# Side-chain preferences of a minibinder against a very-short-patch-repair endonuclease

A tyrosine projects from a helix of the very-short-patch-repair endonuclease of Eubacteriales, offering both a broad aromatic face and a hydroxyl group. It belongs to the site addressed here by a helical minibinder of 65 residues. All structures and binding outcomes below are computed predictions, not experimental measurements.

Target sequence: MDRKFNSNLVENSRELRKNLTKEERHLWYDFLKDYSVRFKRQKIIGKYIVDFYCASASLVIELDGSQHFEDEAIEYDNSRTEYLEEFGLHILRIPNIEINTNFDNVCEYIDAVVQSRL

Starting binder: EDPREIFRQLGPKGRRRMIRQLEAQFRRAVRFYKNIKEEGYERFAANAAQRVREIAELIRELRAM

The predicted pose of the binder on its target:
Amino acid sequence: MDRKFNSNLVENSRELRKNLTKEERHLWYDFLKDYSVRFKRQKIIGKYIVDFYCASASLVIELDGSQHFEDEAIEYDNSRTEYLEEFGLHILRIPNIEINTNFDNVCEYIDAVVQSRL
Amino acid sequence: EDPREIFRQLGPKGRRRMIRQLEAQFRRAVRFYKNIKEEGYERFAANAAQRVREIAELIRELRAM
């Protein structure tokens, strides 16, 4: 890769982190940041940037439920999932409403999934 | 704020947009509920089931207005 391509990739990653949703911030700062198993935010995996990544559990967490109309094409998420699964990753998709209305249960669910995969 | 009151104040285009947004949220809620059950984590699914019912009811009510 030339330096312009790498520079664009780094800049796009930084810009994406600047635009975290409130739900992404909630999950990170109130659970994942200090969780016993390490997670990374906004991890680049192949051609995608995933919300949260745990190498030890081969796990990706994606927060769904953006208020944008692009979310009406949710059935097209299958190609993103298939791509990431080719890397040996399990994808856990959690609606934003669960983060906003059922946070403690979501954290317990994530913990159960992580522990089952260690 | 009450989504029914918001909906009343919208014109036809805004109403269609709100319904489409709720339908997308409904599909995600259903997917999440089904995934938890199929993965064997049903003990965490009660709120997801409730969300499915609540969104479906709201869509039904708004369409009747």

The tyrosine is Tyr109, and the binder meets it with its second and third helices and the loop between them. Every residue numbered above 60 in this account is the target's, and the rest are the binder's. Each mutant is built from, and compared with, the best design so far, called the incumbent.

## Arg31Gln + Glu39Asp + Phe44Leu

On the binder's second helix, Arg31 forms salt bridges with the target's Asp64 and Asp77, and Glu39 hydrogen-bonds to Tyr109. Phe44, on the third helix, lies against Asn105, Glu108, Tyr109 and Ala112. Think of these edits as a large downgrade to predicted binding. No reliable pose emerges. A charge, some reach and an aromatic ring disappear together, so their costs cannot be separated.

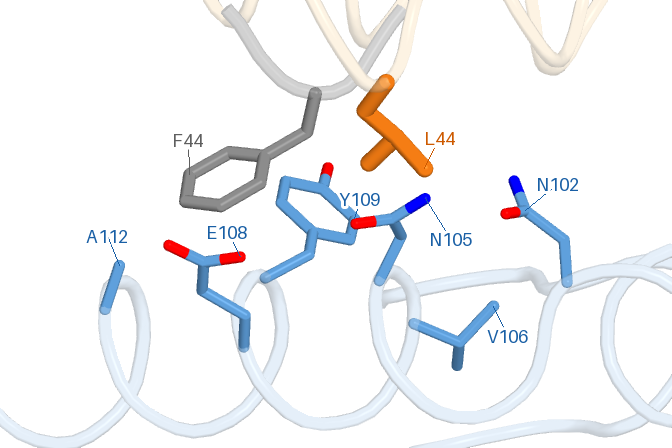
Phe44Leu among target residues including Asn105, Glu108, Tyr109 and Ala112, with the old side chain gray, the new one orange and the target blue. The close-ups each come from a single predicted structure, whose polar contacts are dashed; only those that persist from model to model count as bonds in the text.

## Phe32Trp + Glu39Gln + Phe44Tyr

Phe32, on the second helix, rests against the target's Ile94, Pro95, Glu98 and Tyr109, which Glu39 and Phe44 also touch. This mutant's predicted binding falls far short of the incumbent's. Its placement is uncertain. The enlarged rings may fit poorly, or the loss of charge at position 39 may matter.

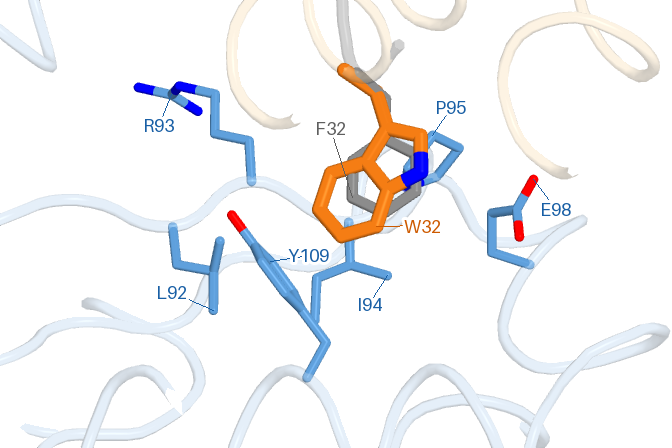
Phe32Trp beside the target's Ile94, Pro95, Glu98 and Tyr109.

## Phe32Leu + Glu39Asp

Here the ring by Ile94 and Pro95 becomes aliphatic, and the acid bonded to Tyr109 is shortened. The pair greatly weakens modelled binding. Again no dependable pose results, although Phe44 is intact. Both replacements may be too small to reach their partners.

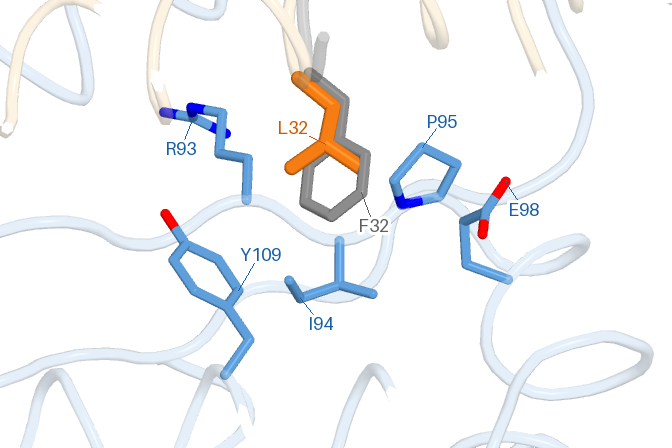
Phe32Leu with the target's Ile94, Pro95, Glu98 and Tyr109.

## Arg17Leu + Phe44Met

Arg17, on the second helix, has no lasting target contact, whereas Phe44 covers the Tyr109 helix. Benchmarked against the incumbent, the mutant ranks far lower for predicted binding. It cannot be positioned with confidence. Phe44Met is the likelier cause, since a flexible chain replaces a flat ring at the interface, but Arg17Leu is not excluded.

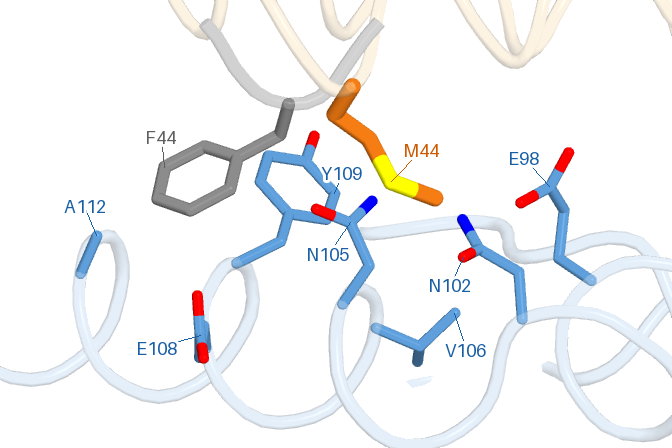
Phe44Met laid onto the earlier design's pose, near the target's Asn105, Glu108, Tyr109 and Ala112.

## Ala29Ser

Ala29 sits on the second helix without a persistent target partner. Adding a hydroxyl is likely an improvement in binding, by prediction. Ser29 only grazes Pro95 and Ile97, and the binder's Arg27 leaves Ile74, so the contacts do not explain the gain. This mutant becomes the incumbent.

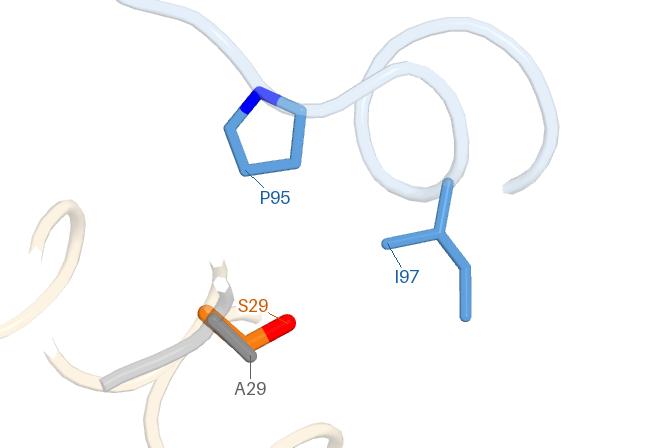
Ala29Ser next to the target's Pro95 and Ile97.

## Glu39Leu

In the new incumbent, Glu39 hydrogen-bonds to both His90 and Tyr109 of the target. The predicted consequence of leucine for complex formation is a large loss. Leu39 merely brushes Tyr109. Phe44 also loses Ala112 and its backbone bond to Asn105, and the binder's Asn47 loses its bond to Glu98. A hydrocarbon cannot accept hydrogen bonds, which probably accounts for part of the cost. Glu39 stays.

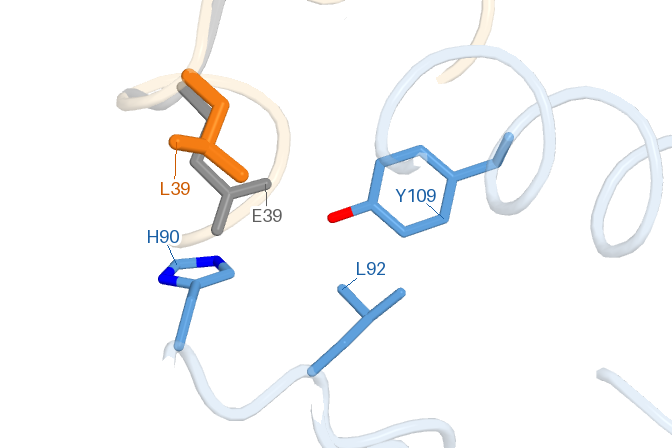
Glu39Leu with the target's His90, Leu92 and Tyr109.

## Arg31Val + Asn47Leu + Ala48Gly

Arg31 pairs with Asp64 and Asp77, though close to the target's like-charged Arg93. On the third helix, Asn47 touches Asn102 and bonds to Glu98, as does the backbone of Ala48. Think of this set as roughly neutral for predicted binding. Val31 and Gly48 make no regular contact, and Leu47 leans on Asn105. New hydrogen bonds, from the binder's Ser29 to Glu98 and Gln25 to the backbone of Asn96 and Ile97, may offset the losses. The salt bridges thus appear dispensable in this setting, but the edits are not kept.

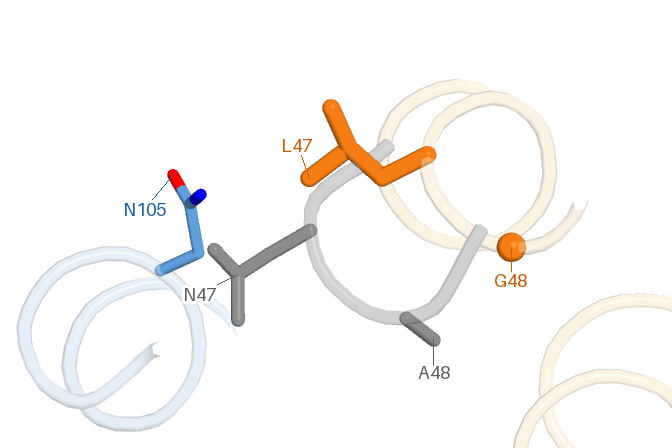
Asn47Leu and Ala48Gly near the target's Asn105, with the old binder laid onto the new pose.

## Gln25Leu + Ile36Ala

Both residues lie on the second helix, where Gln25 skims the target's Ile97 and Ile36 rests on Tyr109. The mutant's computed binding roughly parallels the incumbent's. Leu25 settles against Ile97, while Ala36 hardly reaches Tyr109. The binder's Arg43 gains a salt bridge to Glu108, and Glu39 loses its bond to Tyr109. Gains and losses plausibly cancel, and the incumbent stands.

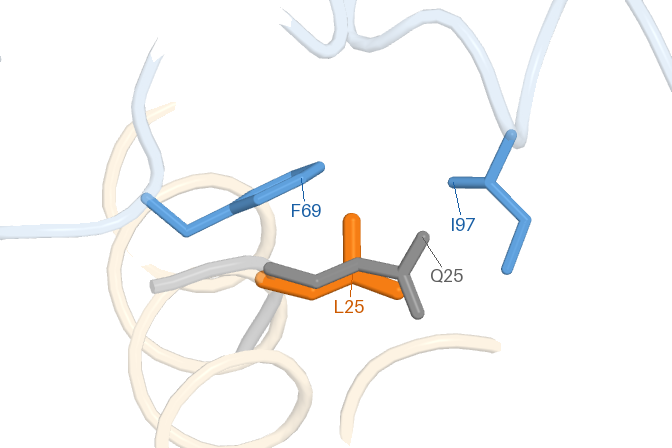
Gln25Leu with the target's Phe69 and Ile97.

## Arg31His + Phe44Tyr + Ala48Thr

These edits alter the arginine at Asp64 and Asp77, the ring on the Tyr109 helix and the alanine bonded to Glu98. Together they sharply weaken predicted binding. His31 finds no partner, and Thr48 makes only glancing contacts. Tyr44 bonds to Glu98, reaching Asn102 and Val106 instead of Glu108 and Ala112, while the binder's Tyr41 loses Val113 and Ser116. The hydroxyl may draw the ring from its seat, though its effect is not isolated.

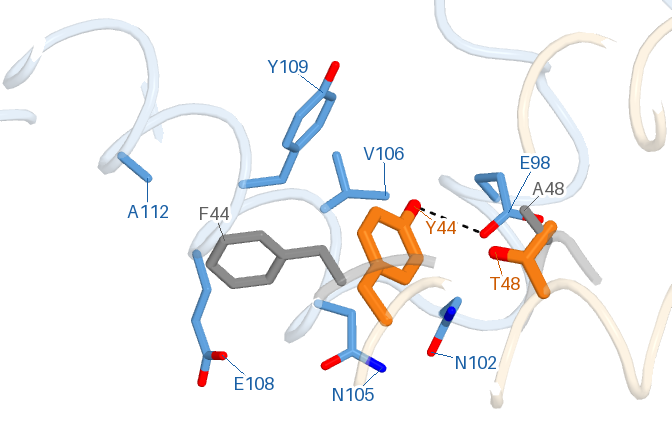
Phe44Tyr and Ala48Thr among target residues including Glu98, Asn102, Asn105 and Tyr109.

## Arg20Tyr + Gln25Leu

Arg20, on the second helix, makes no sustained target contact, and Gln25 only skims Ile97. Set against the incumbent, this mutant ranks lower for predicted binding. Tyr20 lies against Glu70 and the binder's Ala24 against Phe69, but Leu25 now has no partner, and Ala48 loses its bond to Glu98. Extra contact with this target loop may come at the expense of fit elsewhere.

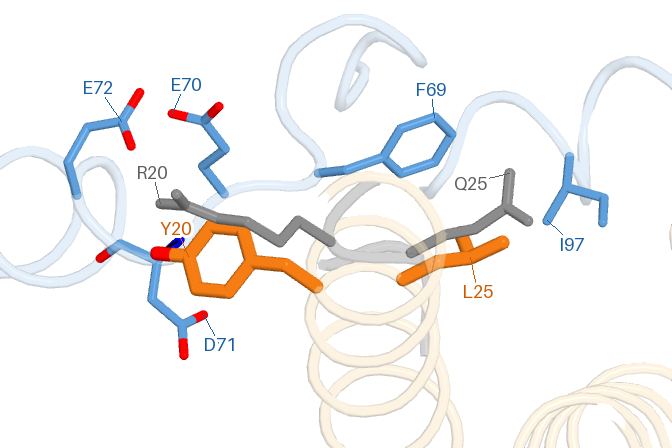
Arg20Tyr and Gln25Leu with target residues including Phe69, Glu70 and Ile97.

## Glu39Ala + Tyr41Val + Ala48Ile

Glu39 bonds to His90 and Tyr109, and Ala48 to Glu98. Tyr41, in the binder's loop, covers Tyr109, Ala112 and Val113 and bonds to Ser116. The combination is likely a major setback for modelled binding. The pose shifts: Ala39 and Val41 retain only Tyr109, Ile48 scarcely meets Glu98, and Arg31 loses both salt bridges. Smaller residues around Tyr109 and a bulkier one at 48 may together reseat the binder.

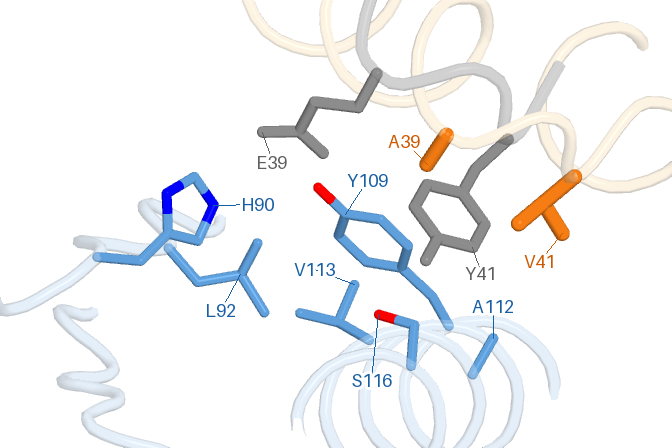
Tyr41Val and Glu39Ala with target residues including His90, Tyr109, Val113 and Ser116.

## Tyr41Phe + Asn47Thr

The hydroxyl of Tyr41 lies by its target partner Ser116, and Asn47 bonds to Glu98 while touching Asn102. The predicted consequence for complex formation is essentially nil. Phe41 keeps Tyr109, Ala112 and Val113, and Thr47 lightly touches Asn102 and Asn105. The ring at 41 therefore seems to matter more than its hydroxyl. Neither edit is retained.

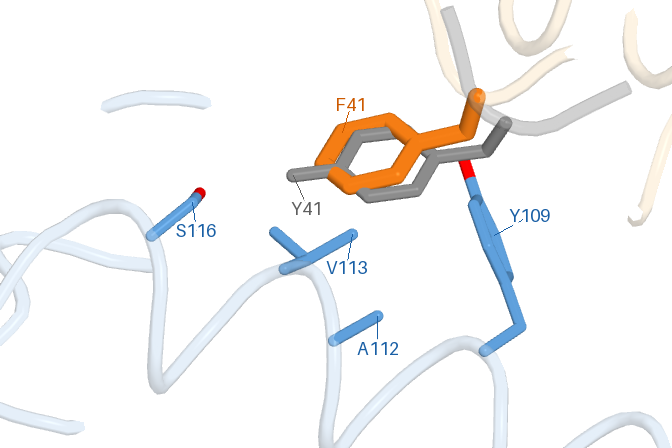
Tyr41Phe against the target's Tyr109, Ala112, Val113 and Ser116.

## Arg31Glu + Phe32Tyr + Ala48Phe

Arg31 faces the target's two aspartates, Phe32 sits by Ile94 and Pro95, and Ala48 bonds to Glu98. Think of the trio as a steep downgrade to expected binding. In a shifted pose, Glu31 has no partner, Tyr32 exchanges Glu98 for Arg93, and Phe48 presses on Glu98, which Asn47 releases. Repulsion from the aspartates and crowding near Glu98 are both plausible causes.

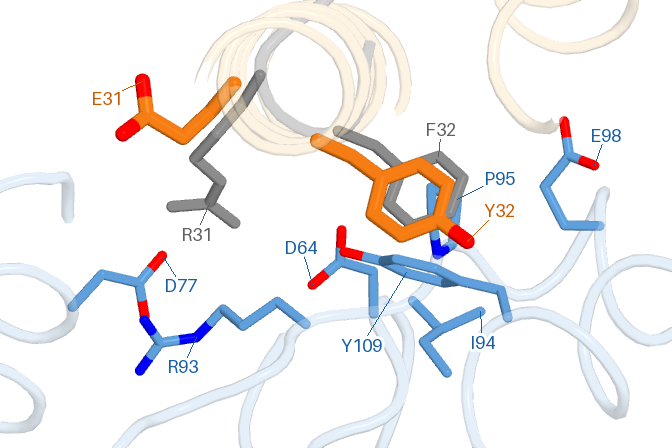
Phe32Tyr and Arg31Glu with target residues including Asp64, Asp77, Arg93 and Pro95.

## Phe44Thr

This single edit replaces the ring lying across the target's Asn105, Glu108, Tyr109 and Ala112. The mutant's predicted binding badly underperforms the incumbent's. No trustworthy pose is found. Threonine is small, polar and poorly suited to helices. Since mutants carrying leucine, methionine or tyrosine also fare badly, the site probably favors a flat, wholly nonpolar ring.

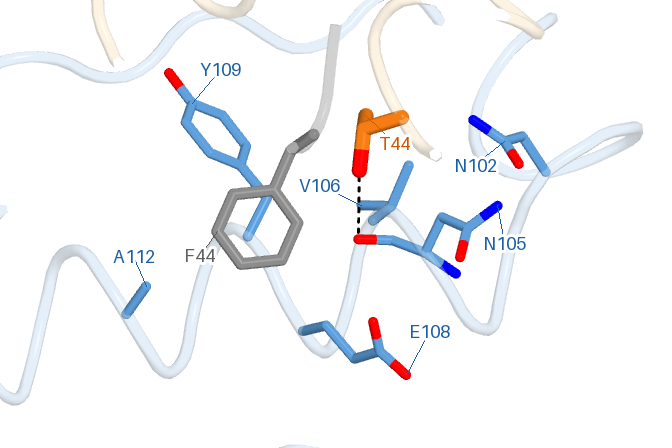
Phe44Thr beside target residues including Asn105, Glu108, Tyr109 and Ala112.

## Ile36Leu + Ile55Phe

Ile36 rests on the target's Tyr109, while Ile55, on the third helix, has no stable contact. The pair improves predicted binding. Leu36 keeps Tyr109, and Phe55 reaches Ile97. The binder's Arg43 and Arg51 form salt bridges with Glu108 and Glu98 respectively, and Asn47 bonds to Asn102. Added nonpolar contact and charge pairing may outweigh the loss of Glu39's bond to Tyr109 and of Tyr41's hold on Ala112 and Ser116. Neither edit can take sole credit, and both enter the incumbent.

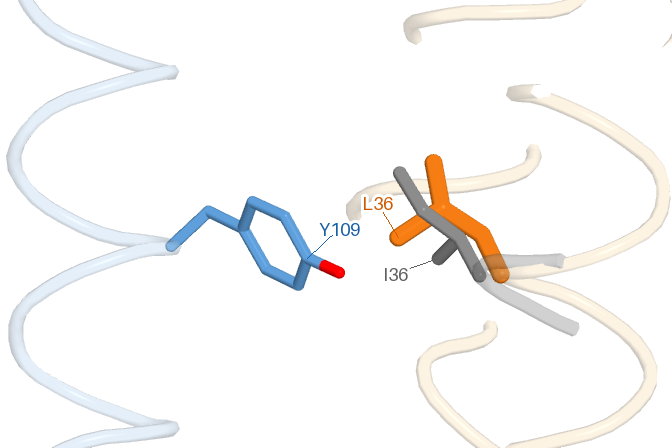
Ile36Leu at the target's Tyr109, with the old binder laid onto the new pose.

## Gln21Trp + Ala24Ser

On the second helix, Gln21 has no regular target partner and Ala24 just brushes Phe69. Compared with the incumbent, the mutant ranks lower for computed binding. Neither new residue engages the target, and the loss of so faint a contact hardly explains the result. Both edits are dropped.

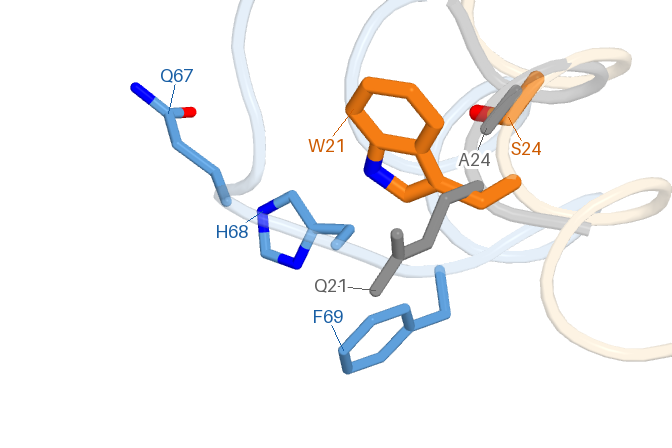
Gln21Trp and Ala24Ser near the target's Gln67, His68 and Phe69.

## Pro3Lys + Ala24Gly + Arg28Leu

Pro3, on the first helix, has no target contact, and Ala24 brushes Phe69. Arg28, on the second helix, now forms a salt bridge with Asp64 and bonds to the backbone of Ser66. The set is likely an improvement in modelled binding. Lys3 remains free and Gly24 still grazes Phe69, but Leu28 nestles among Asp64, Gly65, Phe69 and Pro95. Glu39 also regains its bond to Tyr109. Burying leucine may be worth more than the arginine's polar contacts, although the edits are not tested apart. All three are carried forward.

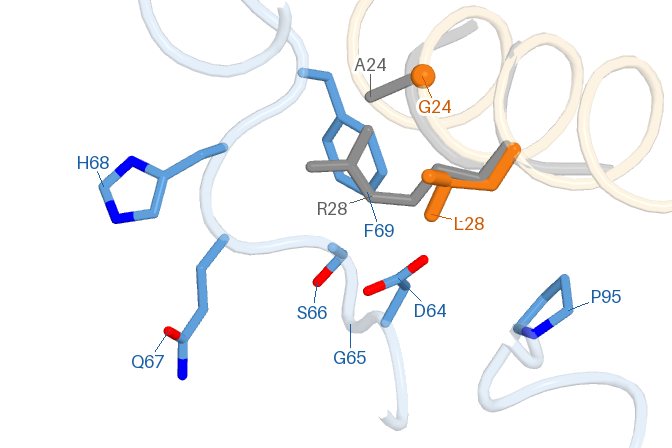
Arg28Leu and Ala24Gly among target residues including Asp64, Gly65, Phe69 and Pro95.

## Gln25Leu + Arg31Lys + Glu39Ser

Gln25 now lacks a target partner, Arg31 bridges Asp64 and Asp77, and Glu39 bonds to His90 and Tyr109. For complex formation, the prediction is a loss. Leu25 skims Gly65, Ser39 touches nothing consistently, and Lys31 stays near the like-charged Arg93 without either salt bridge. The lost bonds and uncompensated repulsion probably both contribute. The incumbent is unchanged.

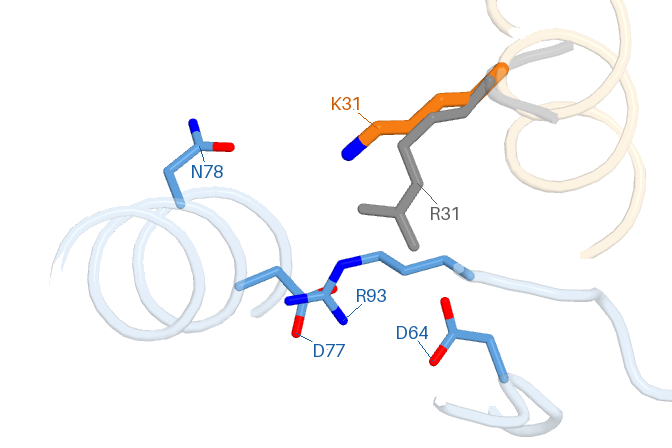
Arg31Lys with the target's Asp64, Asp77, Asn78 and Arg93.

## The final design

The best design carries Pro3Lys + Ala24Gly + Arg28Leu + Ala29Ser + Ile36Leu + Ile55Phe. Its predicted binding is far better than that of the start, and its interface is modelled with confidence.

Final binder: EDKREIFRQLGPKGRRRMIRQLEGQFRLSVRFYKNLKEEGYERFAANAAQRVREFAELIRELRAM

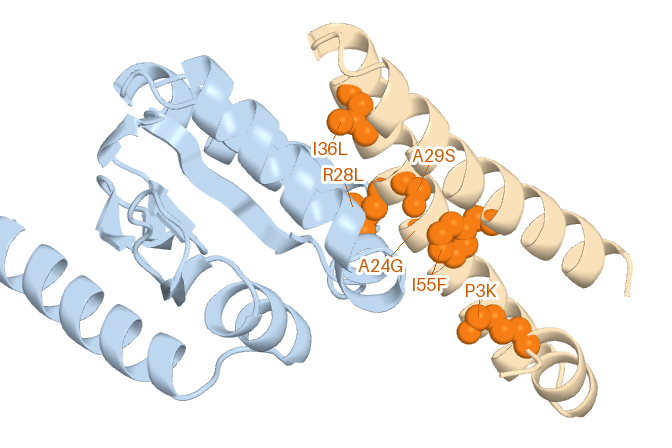
The whole final complex, with the target pale blue, the binder pale orange and the side chains that differ from the start as orange spheres.

## What the target wants from a binder

The predictions favor surrounding the target's Tyr109 with the binder's Phe32, Leu36, a ring at 41, Phe44 and a full-length glutamate at 39, which also reaches His90. The evidence is firmest for Phe44 and Glu39, where single edits carry large predicted costs. Phe32 is tested only in combination, though all its replacements accompany large losses. Position 41 appears to accept tyrosine or phenylalanine.

Beyond this core, the models favor leucine at 28 against Phe69 and Pro95 and phenylalanine at 55 against Ile97, each as part of a group of edits. Serine at 29 helps for unclear reasons. Arginines at 31, 43 and 51 complement the target's acids, although Arg31 can be lost when other bonds form, and position 47 seems tolerant.

The predictions argue against resizing the rings at 32 and 44, shortening or neutralizing Glu39, placing an acid at 31 and enlarging Ala48, with the caution that the changes at 31, 32 and 48 never occur alone.